The target is a bacterial plasmid stabilization protein, or possibly one domain of it. Its binding site is a mostly helical surface where nonpolar side chains lie among charged ones, many of them acidic.

Target sequence: MQLEILESARDDLSTGFEFYARKEPWLGPYFLETVFSAIESLKLHAGAHRKVYGYHRALTDRFPYAIYYSYEPPRVRIRAVVDCRRDPSWISAHLRG

Starting design, a 71-residue minibinder: NMTIEEKAEALAAEMRSERGGEVIAALARIFGLSPLHRQFVVQLAQSDRPNDRRTLYKFAKFMVQLLEARQ

The predicted pose of the binder on its target:
Amino acid sequence: MQLEILESARDDLSTGFEFYARKEPWLGPYFLETVFSAIESLKLHAGAHRKVYGYHRALTDRFPYAIYYSYEPPRVRIRAVVDCRRDPSWISAHLRG
Amino acid sequence: NMTIEEKAEALAAEMRSERGGEVIAALARIFGLSPLHRQFVVQLAQSDRPNDRRTLYKFAKFMVQLLEARQ
């Protein structure tokens, strides 16, 4: 299994890290570890998640975030990591951009 | 005596250096960072993008703060 975190998803992770670290410094790393744990589970579950906006969508525990990814075996590419509560139009535009 | 900010700048610079992989691996062991979390930090350290450099600095600052809190 080849996991690649695309540049857009790296930016998303940085944004989430900064958002939560501003609330409490320890929440930044906690957010990252939670998301990375969900990404790690894709080694077992890639391709099993329902597609939304043309990408598989996996939900995270404890944070209201979704991971959008493409799966072309043996490669998983993490396209975006975004707050589930954003408007659908914002999310679809973000995945195109 | 260096400030937290100065220590964070120094740590971020070390992460970007030729020995950055060793530094990041050591931090990952100390703080129990997952392999993907470590990989994320390596990607930031290898990037010339201003956003990635800022995020690396903020991560480094957080690491310094954790280390200082143990004293």

The binder meets this site mainly through its third and fourth helices and the adjoining loops. Every structure and binding outcome here is computed, not measured. Each mutant is made from the baseline, the best design so far, and compared with it. All substitutions are in the binder.

## Mutant 1: L36K

Is there any binding benefit from L36K?

Result: None. It is predicted to be a large liability, and the baseline stays. In helix 3, binder L36 rests against target L3, F36, I39 and E40. With lysine there, no reliable bound structure emerges. The likely cause is the cost of pushing a charge into a mostly nonpolar patch.

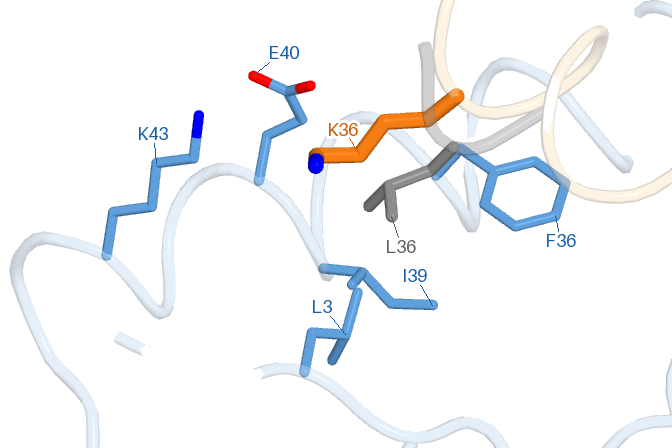
L36K near target L3, F36, I39 and E40, with the old side chain gray, the new one orange and target residues blue. Only one of the repeated predictions is pictured each time, with dashes for its possible hydrogen bonds; some don't hold up in repeat predictions, and the text doesn't count them.

## Mutant 2: D52G

How does D52G rate as a change to binding?

Result: Predicted to be neutral, so it is not kept. In helix 4, binder D52 forms a salt bridge with target R10 but sits near the like-charged target D11. Glycine removes both the attraction and the repulsion, which may cancel out. Binder Q43, R54 and T55 also pick up some packing.

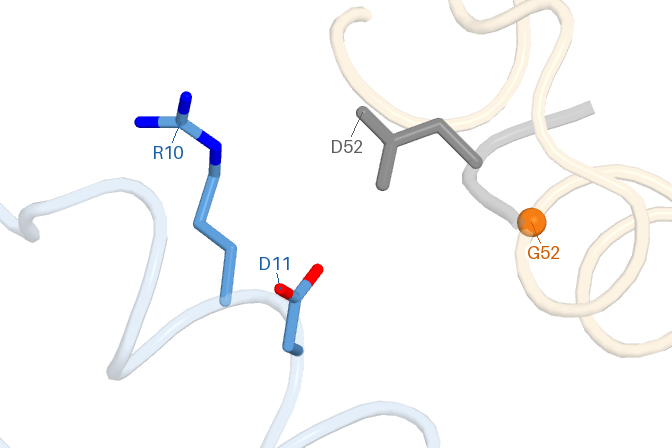
D52G beside target R10 and D11.

## Mutant 3: Q65M

Does the Q65M mutant bind less or more avidly than the baseline?

Result: About equally avidly, by prediction, and the baseline stands. Binder Q65 in helix 4 only grazes target P25. Methionine settles against that ring, but the added contact seems to count for little.

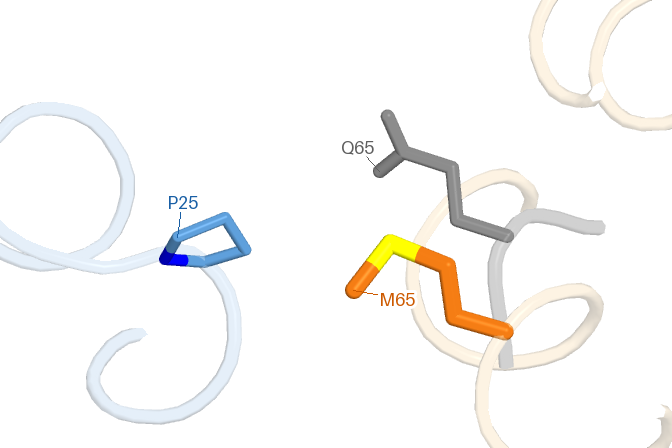
Q65M beside target P25.

## Mutant 4: L44F/F62M

Does binding gain anything from L44F/F62M?

Result: No. The pair is a large predicted liability and is dropped. Binder L44 in helix 3 lies against target R10, while binder F62 in helix 4 covers target P25, W26 and P29. The mutant cannot be placed on the target with confidence, and the loss cannot be assigned to either substitution alone.

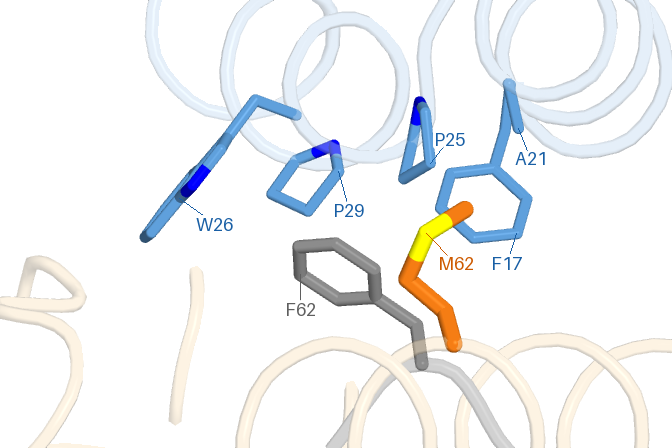
F62M with target F17, A21, P25, W26 and P29.

## Mutant 5: F40D

How would you rate F40D for binding?

Result: Very harmful, the prediction says, so F40 stays. This helix 3 ring nestles among target R10, L13, L32 and F36. Aspartate leaves no dependable binding arrangement, probably because it replaces a broad nonpolar surface with a small charged group that prefers water.

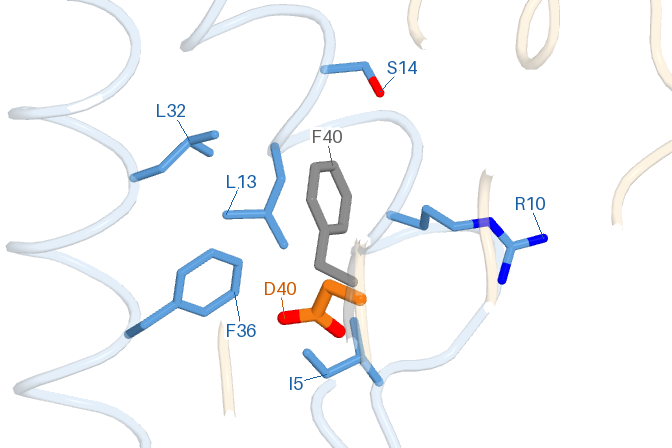
F40D laid onto the earlier design's pose, among target R10, L13, L32 and F36.

## Mutant 6: K58M

Is binding less or more avid with K58M?

Result: More avid, as modelled, and this becomes the baseline. Binder K58 in helix 4 lies along target E18 and forms a salt bridge with it. Methionine keeps the packing without the charge. Elsewhere, binder H37 gains contact with target P29 and binder T55 with target F17, while binder D52 loses its bridge to target R10. The added packing may outweigh the lost ion pairs.

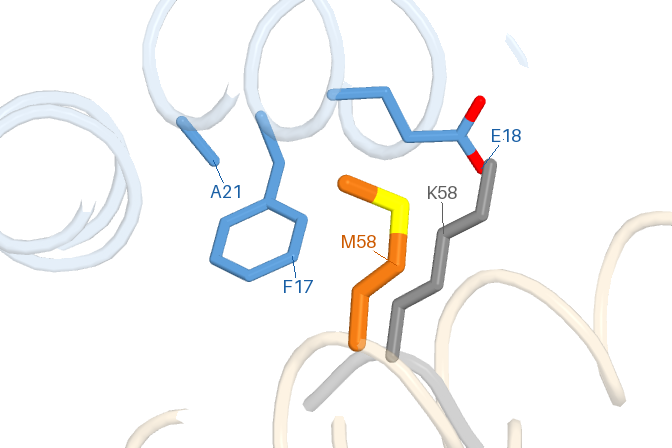
K58M beside target F17, E18 and A21.

## Mutant 7: R54K

Does R54K bring any binding benefit?

Result: None. It is a predicted liability, and R54 is retained. Either side chain reaches from helix 4 to form a salt bridge with target E18. With lysine, however, binder H37 loses target P29, and binder T55 loses both its packing against target F17 and its hydrogen bond to target E18. The cost may lie in these indirect changes.

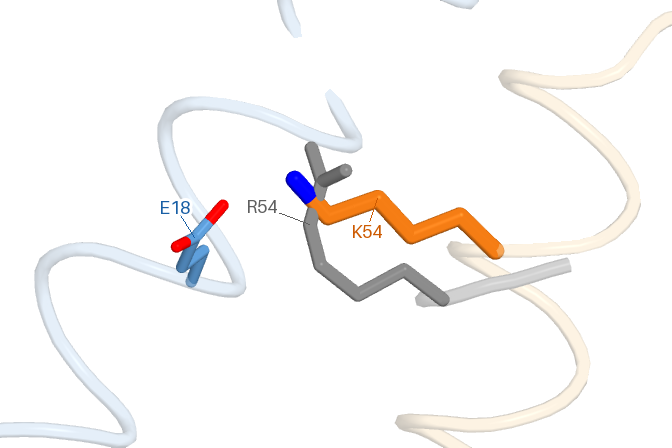
R54K beside target E18.

## Mutant 8: N51R

How does N51R rate as a modification to binding?

Result: Beneficial, by prediction, and it joins K58M in the baseline. Binder N51 in helix 4 hardly reaches target E18. Arginine lies against target D11 and hydrogen bonds to target T15. Its length and positive charge plausibly suit this acidic stretch of helix.

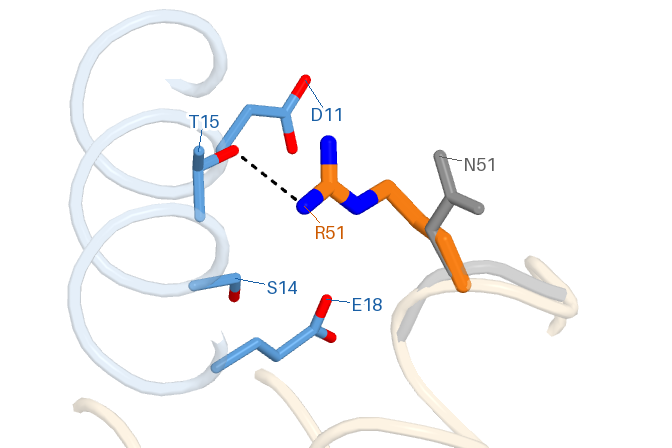
N51R with target D11, S14, T15 and E18.

## Mutant 9: L33V/R49Q

Does L33V/R49Q hold the target less or more avidly than the baseline?

Result: Far less avidly, as computed, and neither substitution is kept. Both sit in loops. Binder position 33 only skims target E33, whether leucine or valine. Binder R49 forms salt bridges with target E7 and D11, whereas glutamine merely brushes E7. Losing those bridges is the likelier cause, though R49Q is not tested alone.

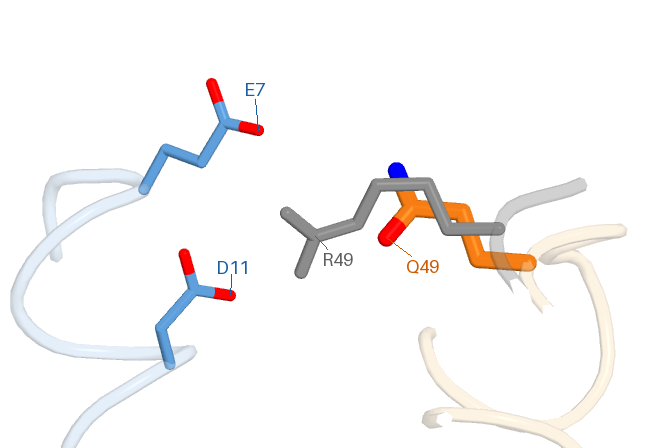
R49Q beside target E7 and D11.

## Mutant 10: V23P/R51N

Is there a binding benefit from V23P/R51N?

Result: None. The pair is modelled as a liability and set aside. Returning binder position 51 to asparagine gives up the contacts with target D11 and T15. Binder position 23 has no lasting target contact before or after, but proline could disturb helix 2. Either substitution may contribute.

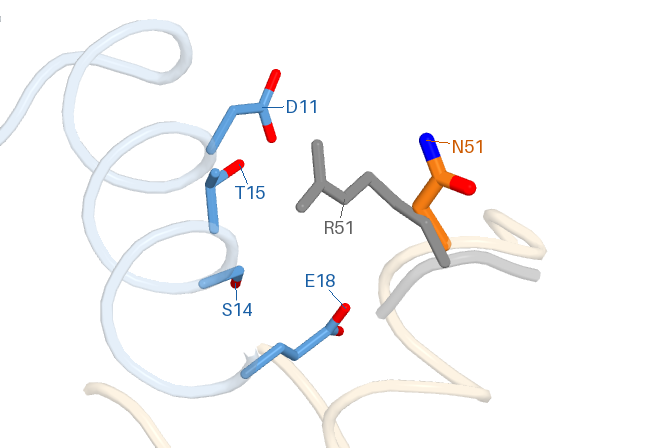
R51N with target D11, S14, T15 and E18.

## Mutant 11: R54N

What rating does R54N earn for binding?

Result: Neutral, according to the prediction, so the baseline is unchanged. Binder R54 pairs with target E18 but lies near the positive target R22. Asparagine gives up both interactions, and binder R51 shifts from packing against target D11 to bridging with E18. That compensation, unavailable in the earlier R54K mutant, may explain the tolerance.

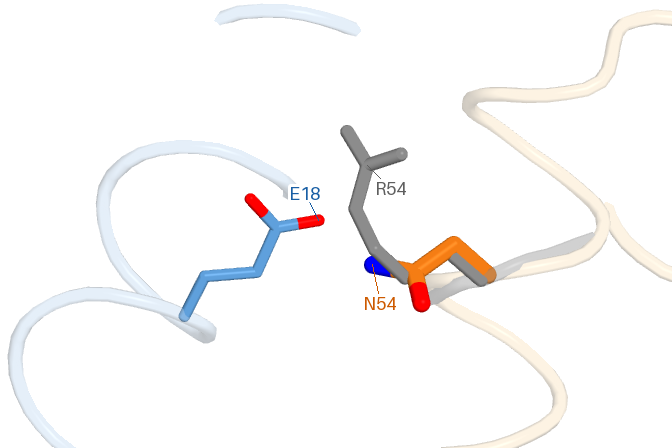
R54N beside target E18.

## Mutant 12: R51Q

Will the R51Q mutant bind less or more avidly?

Result: Less avidly, by prediction, so arginine stays. Glutamine preserves the hydrogen bond to target T15 but leans on target S14 instead of D11. The hydrogen bond alone therefore seems insufficient, which points to arginine's reach or charge as its advantage over both glutamine and asparagine.

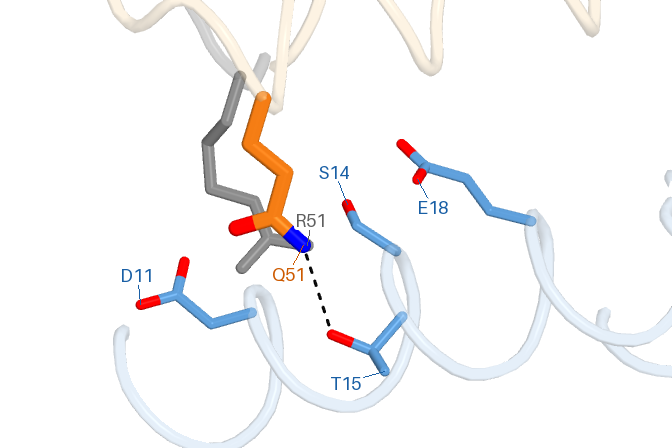
R51Q with target D11, S14, T15 and E18.

## Mutant 13: F59L/F62L

Does F59L/F62L offer any binding benefit?

Result: No predicted benefit and no harm, and the pair is not carried forward. In helix 4, binder L59 still meets target F17. Binder L62 keeps target P25 and P29 but loses W26, and binder H37 also slips off P29. Aromatic rings appear dispensable at these two positions when leucines take their place.

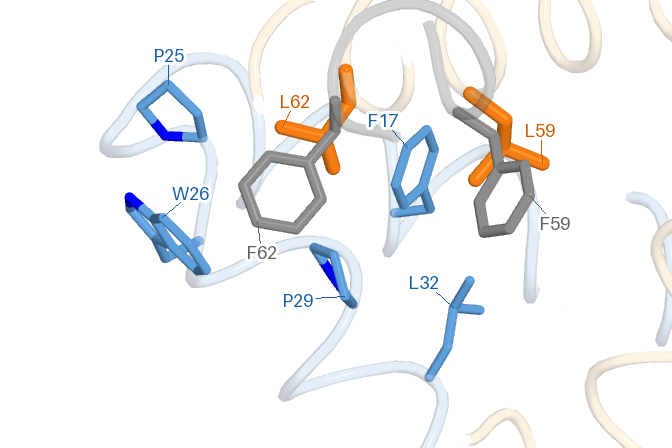
F59L/F62L with target F17, P25, W26 and P29.

## Mutant 14: L36Y

How should L36Y be rated for binding?

Result: Harmful, as modelled, and leucine is retained. In this baseline, binder L36 touches target F36 and I39. Tyrosine reaches target L3 and E40 as well, so the contacts do not explain the loss. Its bulk or polar hydroxyl may fit this patch less comfortably.

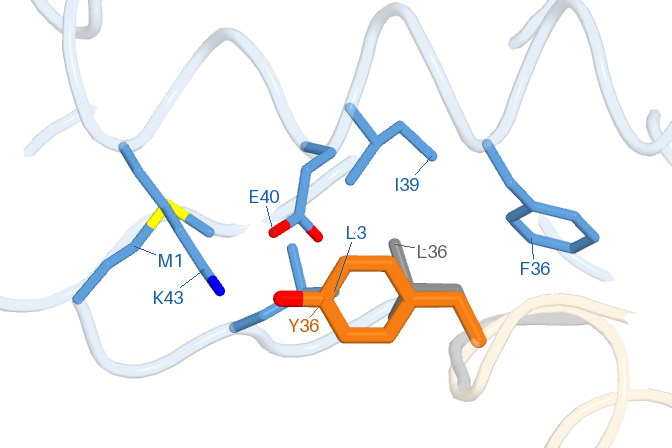
L36Y among target L3, F36, I39 and E40.

## Mutant 15: L36S/F40R

Is the target bound less or more avidly with L36S/F40R?

Result: Far less avidly, by prediction, and the baseline holds. Binder L36 and F40 together cover a patch that includes target L13, L32, F36 and I39. With a small polar group at one position and a charge at the other, no trustworthy complex is found. Their effects cannot be separated, but the outcome agrees with L36K and F40D.

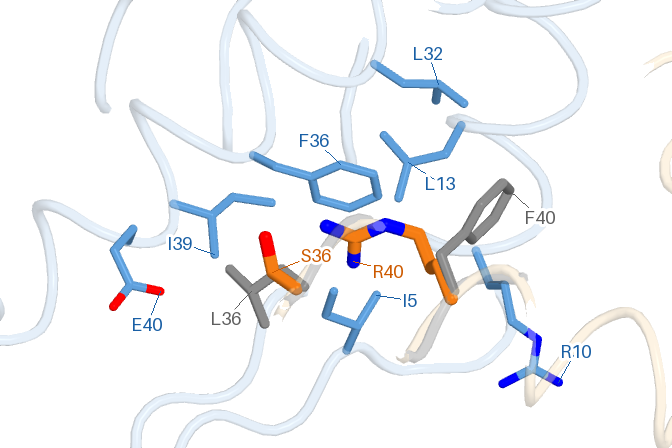
L36S/F40R laid onto the earlier design's pose, near target R10, L13, L32, F36 and I39.

## Mutant 16: P35D/F62V

Is there any binding benefit from P35D/F62V?

Result: Yes, a large predicted benefit, and both enter the baseline. Binder V62 keeps target P25 and P29 while letting go of W26. Binder position 35, at the start of helix 3, makes no persistent target contact in either form. Elsewhere, binder R49 and M58 gain packing against target E7 and R22, respectively, and binder R51 gains a bridge to target E18, while binder T55 loses target F17.

The smaller valine may let helix 4 seat better, and aspartate can stabilize the first turn of a helix. Neither is tested alone against this mutant's parent, so the credit belongs to the pair.

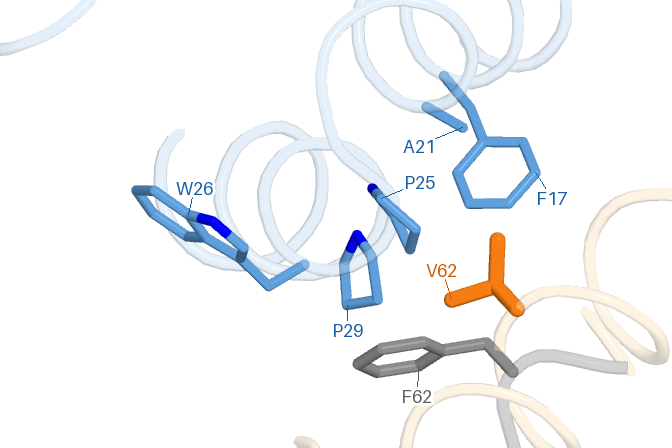
F62V with target F17, A21, P25, W26 and P29.

## Mutant 17: V62W

How does V62W rate as a change to binding?

Result: Very harmful, by prediction, so valine stays. Tryptophan still meets target P25 and P29, but binder L36, R49 and Q65 lose their packing against target L3, E7 and P25, respectively. Such scattered losses suggest that the bulky ring shifts how the whole binder sits.

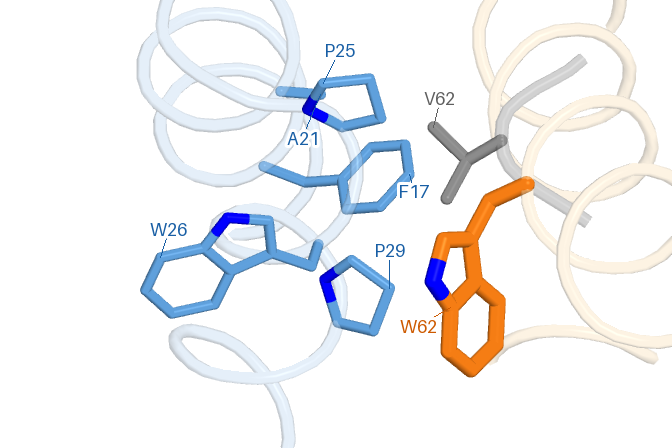
V62W with target F17, A21, P25, W26 and P29.

## The final design

The best design overall is mutant 16, which carries P35D/N51R/K58M/F62V relative to the start. It is predicted to bind far better than the starting design, and its interface is modelled with confidence.

Final sequence: NMTIEEKAEALAAEMRSERGGEVIAALARIFGLSDLHRQFVVQLAQSDRPRDRRTLYMFAKVMVQLLEARQ

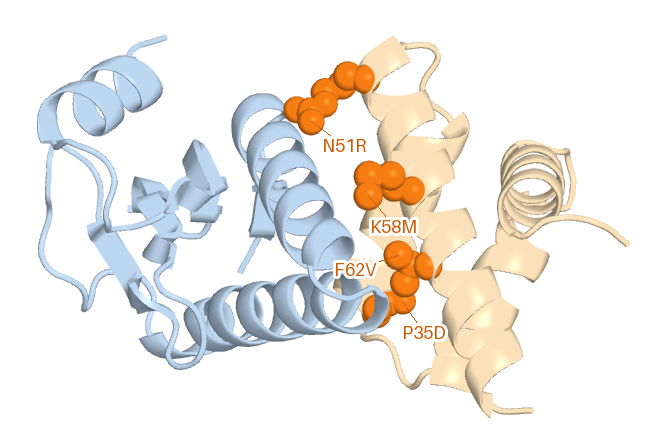
The final complex, with the target pale blue, the binder pale orange and side chains that differ from the start as orange spheres.

## What this target wants

The predictions favor a nonpolar core on binder helix 3, with leucine at 36 and phenylalanine at 40 facing target L3, L13, L32, F36 and I39. Beside them, binder S34 and H37 hydrogen bond to target E33, though neither is varied here. Along the target's acidic stretch of E7, D11 and E18, the predictions favor arginine at binder position 51 and probably at 49.

Farther along helix 4, they favor methionine over lysine at 58 and a compact nonpolar residue at 62, against target P25 and P29. Valine there, together with aspartate at binder position 35, fares best. Binder positions 52, 59 and 65 tolerate the substitutions tried, while 54 accepts asparagine in one baseline and is hurt by lysine in another.

The predictions argue against charged side chains at binder positions 36 and 40, tyrosine at 36, neutral amides at 51 and probably 49, and tryptophan at 62.